Student: Our target is a Nudix hydrolase domain-containing protein from the Patescibacteria group, with this sequence: MTKKHKIVCAIIINDRGKVLLIKRGRKPFVNYWALISGIGESKKGIKPQKGVIEEVNCDLQTESFKGKHLFSLPIKGDQKTKEVVVFVGRVSEKEIEVNPPYSIEYKWFTLDKLKSIKKLAFNHKEIIEKYINESCFSLRSSK

The starting design is a 64-residue minibinder: MSDYDLRLAGLSTAEIYRQQTEEDFEASIRYLRRQIAALGPDSGKYRRMLADTLADREAWRRAQ

Predicted complex (target, then binder):
């Protein structure tokens, strides 16, 4: 039984509720904004939780990402990838630094600004929309 | 880190855009076409992204 690979993806938030995106310097989608994502060594049996920390370190040069699994989305039409495993968490903001060509820029976006990004890579708009919907529900429930 | 990767380091958005290659655009187009084929009638978002990407490639080609 051959398992498809998983993609890991990190939604990184700060105390003001903004989300960090990086600008991609490598194909595909060079010069697009994106969440931090990648294969996370899943082909080598590395668990997604560890894999996402390594992907954040690759793009932001910090091992400080602390997050939890939020949801997974299936990938349709990709013969080799089963799903995107999405984590939400935080980094030590003083430790982050882009790592060209993987990330050539980073920026913190408000949720409203995220909705208007035109050049957003892959399916990251879908991931962000799902996050926004779940965050809105969670905030409502906490009252 | 490859010479290509080092060439991109420290460049502005406009400089990175100009230094793209045909393969950079083709990699994005391949991703989008696979999604469109797999999702069929539900592929509207990816069809819009593909149209934008093709327009960007044409603009890039004219600027070479």
């Amino acid at each position: 039984m051959t398992k498809k690979h998983k993609i890991v993806c990190a939604i990184i938030i700060n105390d003001r509720g903004k989300v960090l995106l990086i600008k991609r310097g490598r194909k595909p989608f060079v010069n697009y904004w994106a969440l931090i994502s990648g294969i996370g060594e899943s082909k080598k049996g590395i668990k997604p939780q560890k894999g996402v920390i390594e992907e954040v370190n690759c793009d932001l040069q910090t091992e400080s990402f602390k997050g939890k699994h939020l949801f997974s989305l299936p990938i349709k039409g990709d013969q080799k990838t089963k799903e995107v495993v999405v984590f939400v968490g935080r980094v030590s903001e003083k430790e982050i630094e882009v790592n060209p060509p993987y990330s050539i820029e980073y920026k913190w976006f408000t949720l409203d600004k995220l909705k208007s990004i035109k050049k957003l890579a892959f399916n990251h708009k879908e991931i962000i929309e799902k996050y926004i919907n779940e965050s809105c529900f969670s905030l409502r429930s906490s009252k | 880190m490859s010479d290509y990767d080092l060439r991109l380091a420290g460049l502005s958005t406009a400089e990175i855009y100009r230094q793209q290659t045909e393969e950079d655009f083709e990699a994005s187009i391949r991703y989008l076409r696979r999604q469109i084929a797999a999702l069929g009638p539900d592929s509207g978002k990816y069809r819009r992204m593909l149209a934008d990407t093709l327009a960007d490639r044409e603009a890039w080609r004219r600027a070479q």

How does it sit on the target?

Tutor: All the structures and outcomes here are computed predictions, and none is measured. The binder has three helices. Along helix 2, E23, D24 and A27 meet the target loop from K27 to V30, while S28, Y31 and L32 gather around target F29. Helix 3 adds M49 to that cluster and makes polar contacts with target Y32, K119 and E129.

Student: The first trial is M1A+D5N+A38I. Binder M1 has no lasting contact, D5 rests on target P101, and A38 on target G77. What happens?

Tutor: The set is predicted to be deleterious, so the start remains our working design. The variant cannot be placed reliably, and no single replacement can be blamed.

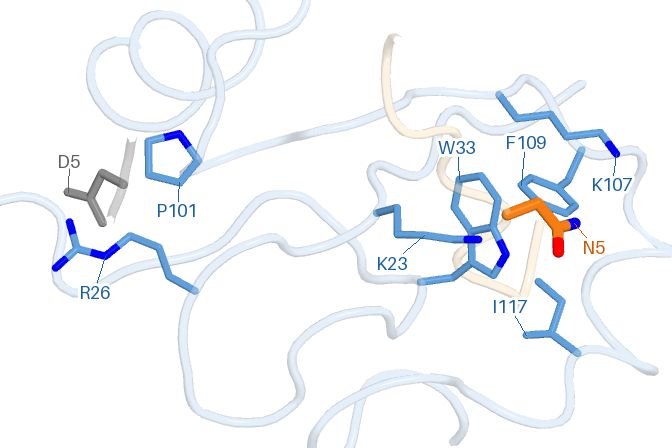
D5N overlaid on the earlier pose near target R26, W33 and P101, with the old side chain gray, the new one orange and target residues blue. These views use one predicted model apiece and draw its polar contacts as dashes; the discussion ignores those that don't recur across predictions.

Student: In helix 3, K45 forms a salt bridge with target E129. What does K45P do?

Tutor: It is predicted to be strongly beneficial and enters the working design. Proline makes no steady target contact, so new contacts don't explain the gain. Perhaps lysine's positive charge is unwelcome near target K125, despite the salt bridge.

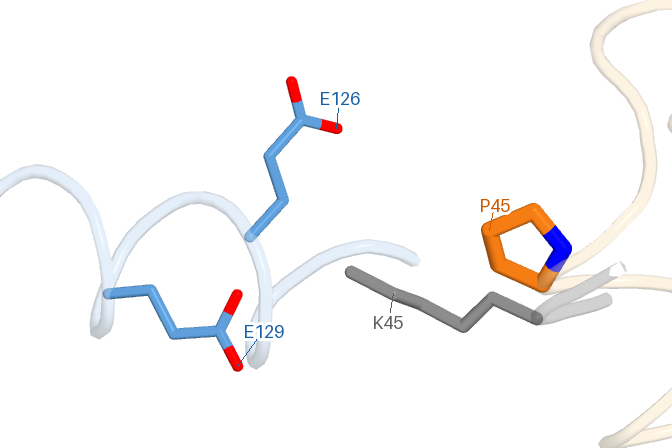
K45P beside target E126 and E129.

Student: L39, in helix 2, only grazes target K76. How about L39H?

Tutor: The prediction is neutral, and leucine stays. Histidine lies against target K76, and binder Q35 gains a hydrogen bond to that residue's backbone, but binder T13 loses its bonds to target K23 and N31. These changes may cancel.

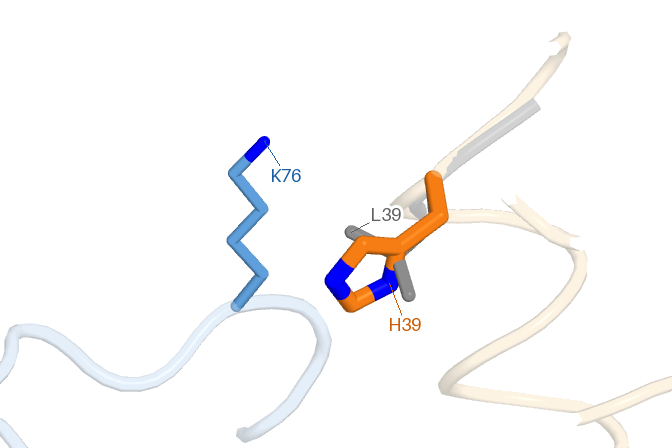
L39H by target K76, with the old binder overlaid on the new pose.

Student: Binder A27 sits against target K27 and P28. And A27V?

Tutor: That replacement is predicted to be strongly deleterious, leaving no dependable pose. Valine's branched side chain probably crowds the target loop, and it also suits a helix less well than alanine.

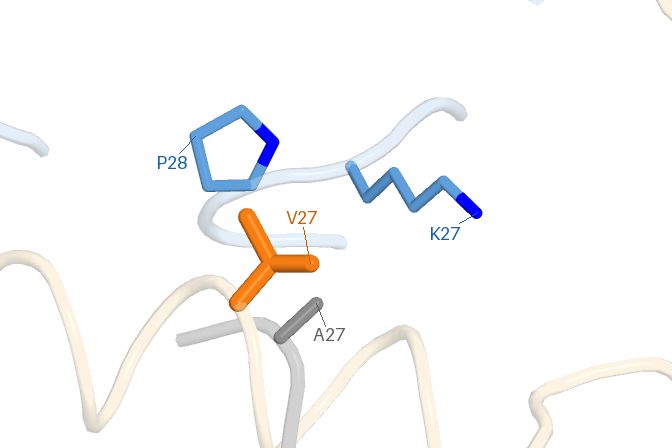
A27V next to target K27 and P28.

Student: What about S28A+L32I+D56T? S28 and L32 both touch target F29, with S28 hydrogen-bonding to its backbone, and D56 pairs with target K119.

Tutor: Together they are predicted to be strongly deleterious. The binder adopts a different pose, with A28 on target N31, and I32 and T56 just brushing target V30 and K27, respectively. Losing the hydrogen bond, the salt bridge or leucine's shape could each contribute.

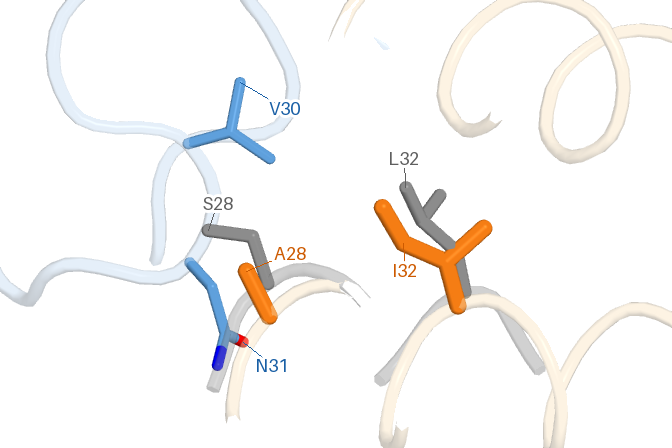
S28A and L32I near target V30 and N31, with the old binder overlaid on the new pose.

Student: Binder P45 has no stable partner on the target. How does P45E fare?

Tutor: It is predicted to be beneficial and is carried forward. E45 lies against target K125. Elsewhere, binder Y4 picks up target R26 and K27, while T13 and I16 lose contacts around target K23 and N31. Glutamate over proline over lysine fits a preference for negative charge beside K125, though removing proline may also help the helix.

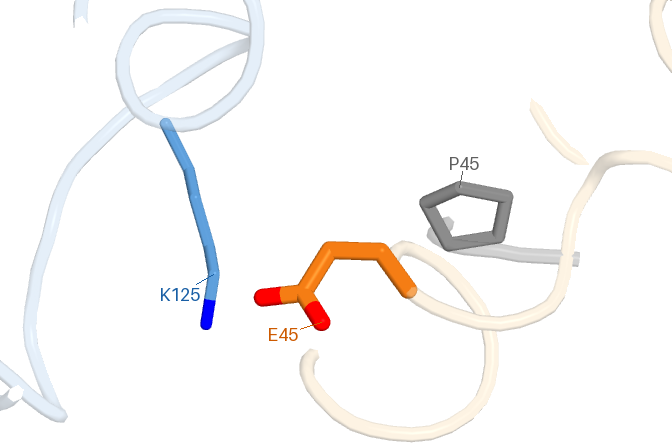
P45E beside target K125.

Student: Take L8M+S28G+L39F. L8, in helix 1, touches target R26 and P101, S28 bonds to target F29, and L39 leans on target K76.

Tutor: This trial is predicted to be strongly deleterious. M8 keeps only P101, F39 stays on K76, and G28 merely skims target P28 and F29. Binder R34 gains a bond to target G77, but Y4 and A27 let go of target K27. Glycine lacks serine's hydroxyl and loosens helices, making it a suspect, though its effect isn't isolated.

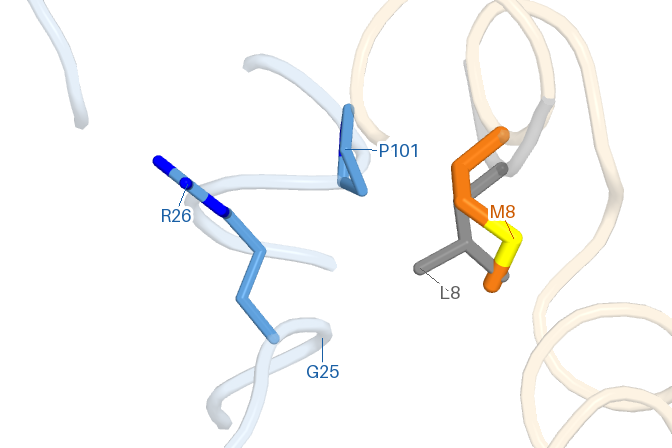
L8M with target G25, R26 and P101.

Student: R62, in helix 3, makes no steady target contact. What comes of R62A?

Tutor: It is predicted to be neutral, so the working design keeps arginine. Alanine doesn't engage the target either, which suggests the position matters little to the interface.

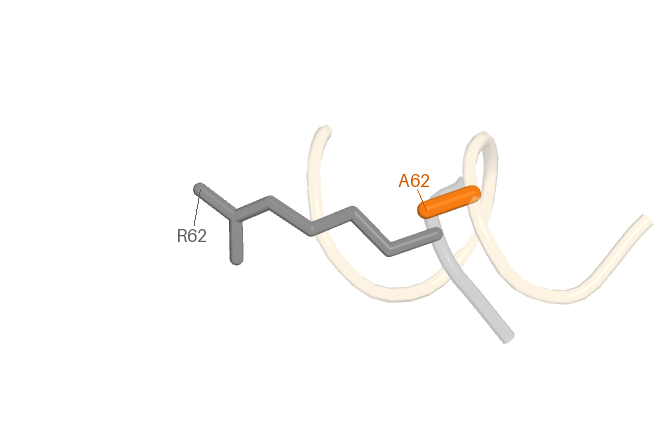
R62A, with no target residue near enough to draw.

Student: Binder L32 nestles against target F29. What if it becomes aromatic, as in L32F?

Tutor: The predicted effect is strongly deleterious, and no trustworthy pose emerges. Two aromatic rings can stack well, but the space here may be too tight for a larger, more rigid side chain.

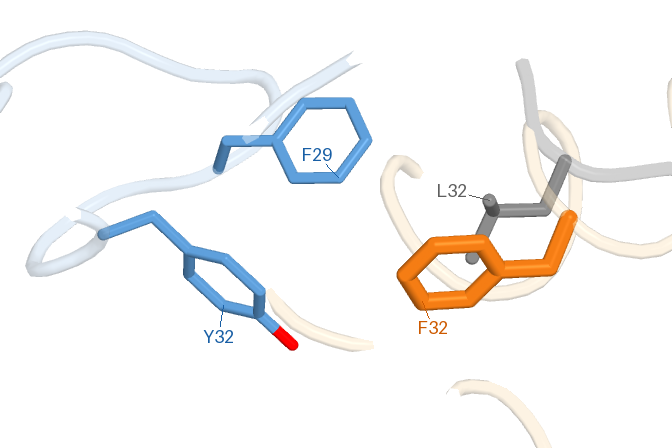
L32F near target F29 and Y32.

Student: Y46, in helix 3, rests on target N123. How does Y46L do?

Tutor: Leucine is predicted to be deleterious. It holds no target contact, and binder Y4 loses target R26 and K27. Tyrosine's long, flat side chain probably reaches a surface that leucine cannot.

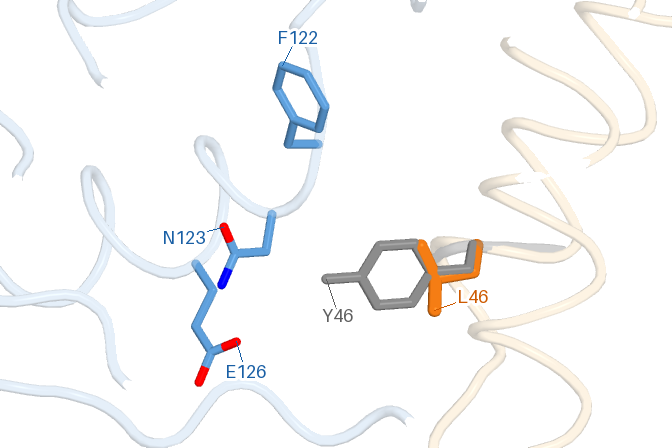
Y46L with target F122, N123 and E126.

Student: Next is E23V+Q35D+D56T. E23 and D56 form salt bridges with target K27 and K119, respectively, while Q35 has no steady partner.

Tutor: The combination is predicted to be strongly deleterious, with no reliable placement. Removing both acidic partners of those lysines is a plausible cause. D56T has now appeared in two unfavorable sets, but never alone, so its share is unknown.

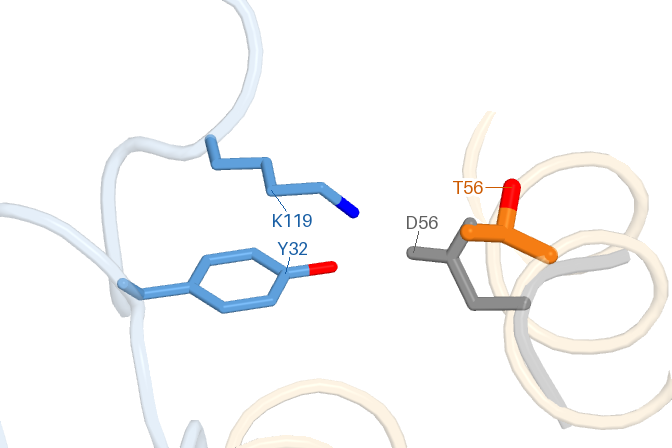
D56T overlaid on the earlier pose, by target Y32 and K119.

Student: Back to binder Y46 and its contact with target N123. What about Y46I?

Tutor: This one is predicted to be strongly deleterious. I46 loses the contact, and three other binder contacts go too: L8 with target R26, E45 with target K125, and M49 with target F29. Like leucine, isoleucine lacks tyrosine's reach, and its branching near the backbone may also disturb helix 3.

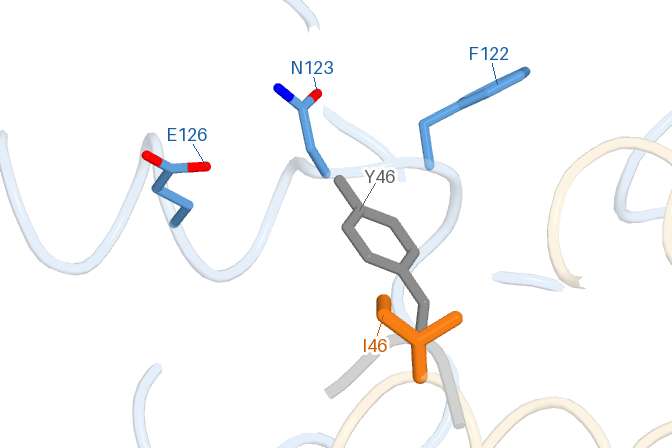
Y46I with target F122, N123 and E126.

Student: I16M+A27G+A38N falls entirely in helix 2. I16 touches target G25, A27 target K27 and P28, and A38 target G77. What is the result?

Tutor: It is predicted to be strongly deleterious, and the binder's position becomes uncertain. Glycine removes a methyl group from the interface, and asparagine puts a larger polar group at a close contact. Either could hurt, as could the methionine.

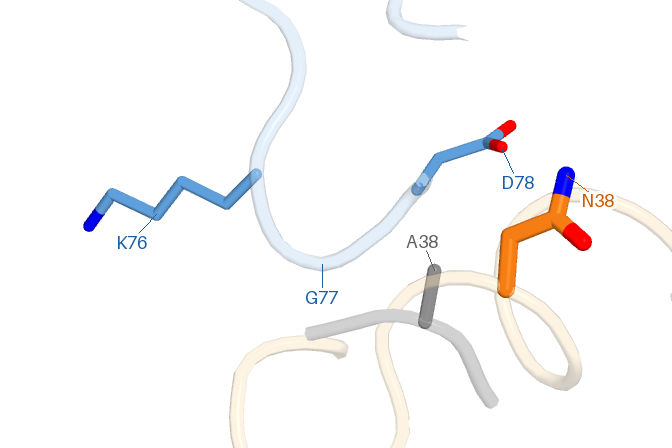
A38N near target K76, G77 and D78.

Student: Binder M49 covers part of target F29. What does M49G do?

Tutor: Removing that side chain is predicted to be strongly deleterious, with no convincing pose. It likely leaves a hole in the hydrophobic cluster and makes helix 3 more flexible.

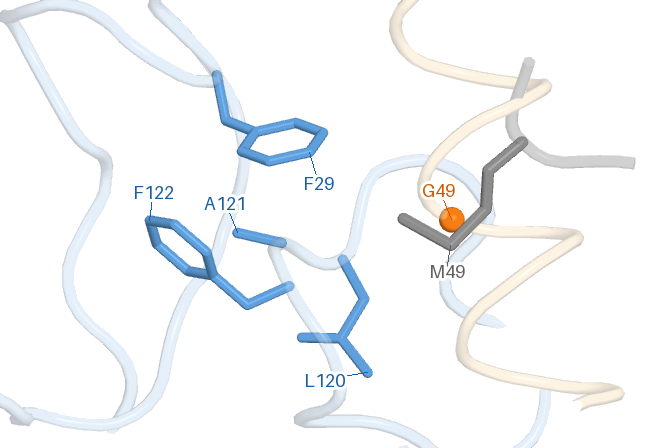
M49G overlaid on the earlier pose, among target F29, L120, A121 and F122.

Student: Q35, in helix 2, has no persistent target contact in the working design. And Q35V?

Tutor: Valine here is predicted to be strongly deleterious, and the complex cannot be modelled with confidence. The current contacts don't explain that. Glutamine does reach the backbone of target K76 in the L39H variant, so its length and polarity may matter, as may its better fit to a helix.

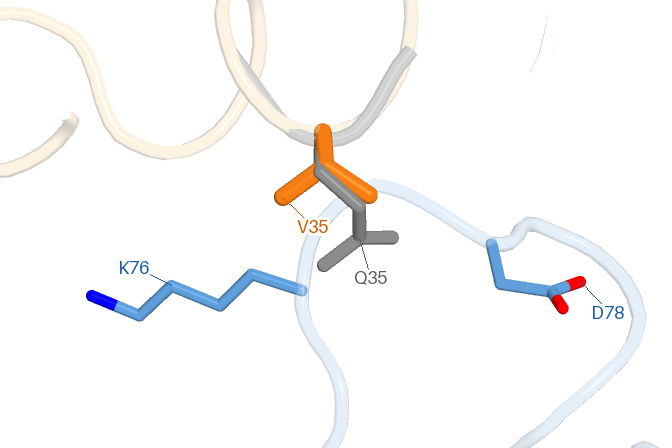
Q35V by target K76 and D78.

Student: How about T13P+T53V+E58A? T13, in helix 2, brushes target I104. In helix 3, T53 hydrogen-bonds to target Y32, and E58 has no steady contact.

Tutor: The trio is predicted to be beneficial and joins the working design. P13 and A58 make no lasting contacts, and V53 only grazes target Y32. The pose shifts: binder D24 gains hydrogen bonds to the backbone of target F29 and V30, while Y4 leaves target R26 and K27. Better seating on that loop may explain the gain, but no one replacement can take the credit.

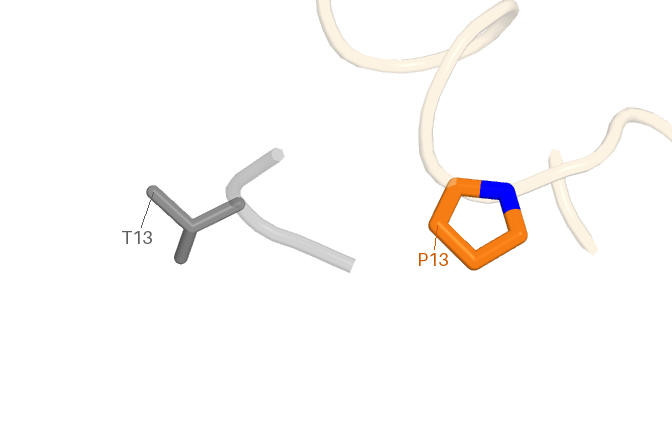
T13P with the old binder overlaid on the new pose and no target residue near enough to draw.

Student: Which design comes out best overall?

Tutor: The one carrying T13P+K45E+T53V+E58A, which is predicted to be far better than the start and has a confidently modelled interface. Its sequence is: MSDYDLRLAGLSPAEIYRQQTEEDFEASIRYLRRQIAALGPDSGEYRRMLADVLADRAAWRRAQ

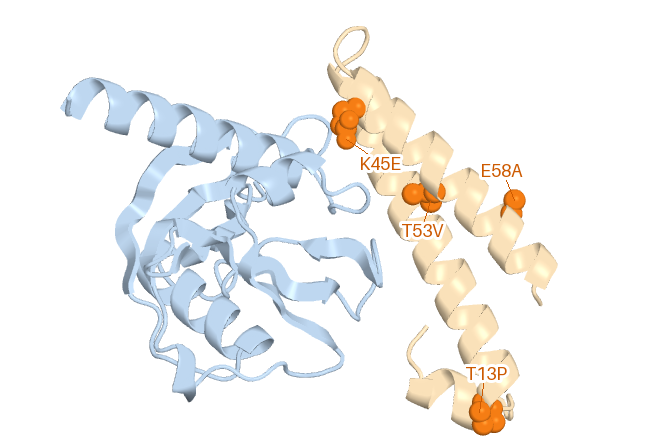
The whole final complex, with the target pale blue, the binder pale orange and side chains that differ from the start as orange spheres.

Student: So what does this target want from a binder?

Tutor: The predictions favor a close fit around target F29, using binder Y31 and L32, with S28 and D24 hydrogen-bonding to the loop's backbone and a small A27 against target P28. They also favor keeping M49, although its contact with F29 doesn't persist in the final model.

Around that center, they favor acidic side chains facing the target's lysines: E23 with K27, E45 with K125 and D56 with K119, all salt bridges in the final model. Of those, only position 45 is tested alone. Binder Y46 supplies an aromatic ring against target N123, and Q35 a long polar side chain that reaches the backbone of target K76.

On the binder, the predictions argue against lysine at 45, extra bulk at 27 or 32, glycine at 49, valine at 35, and leucine or isoleucine at 46.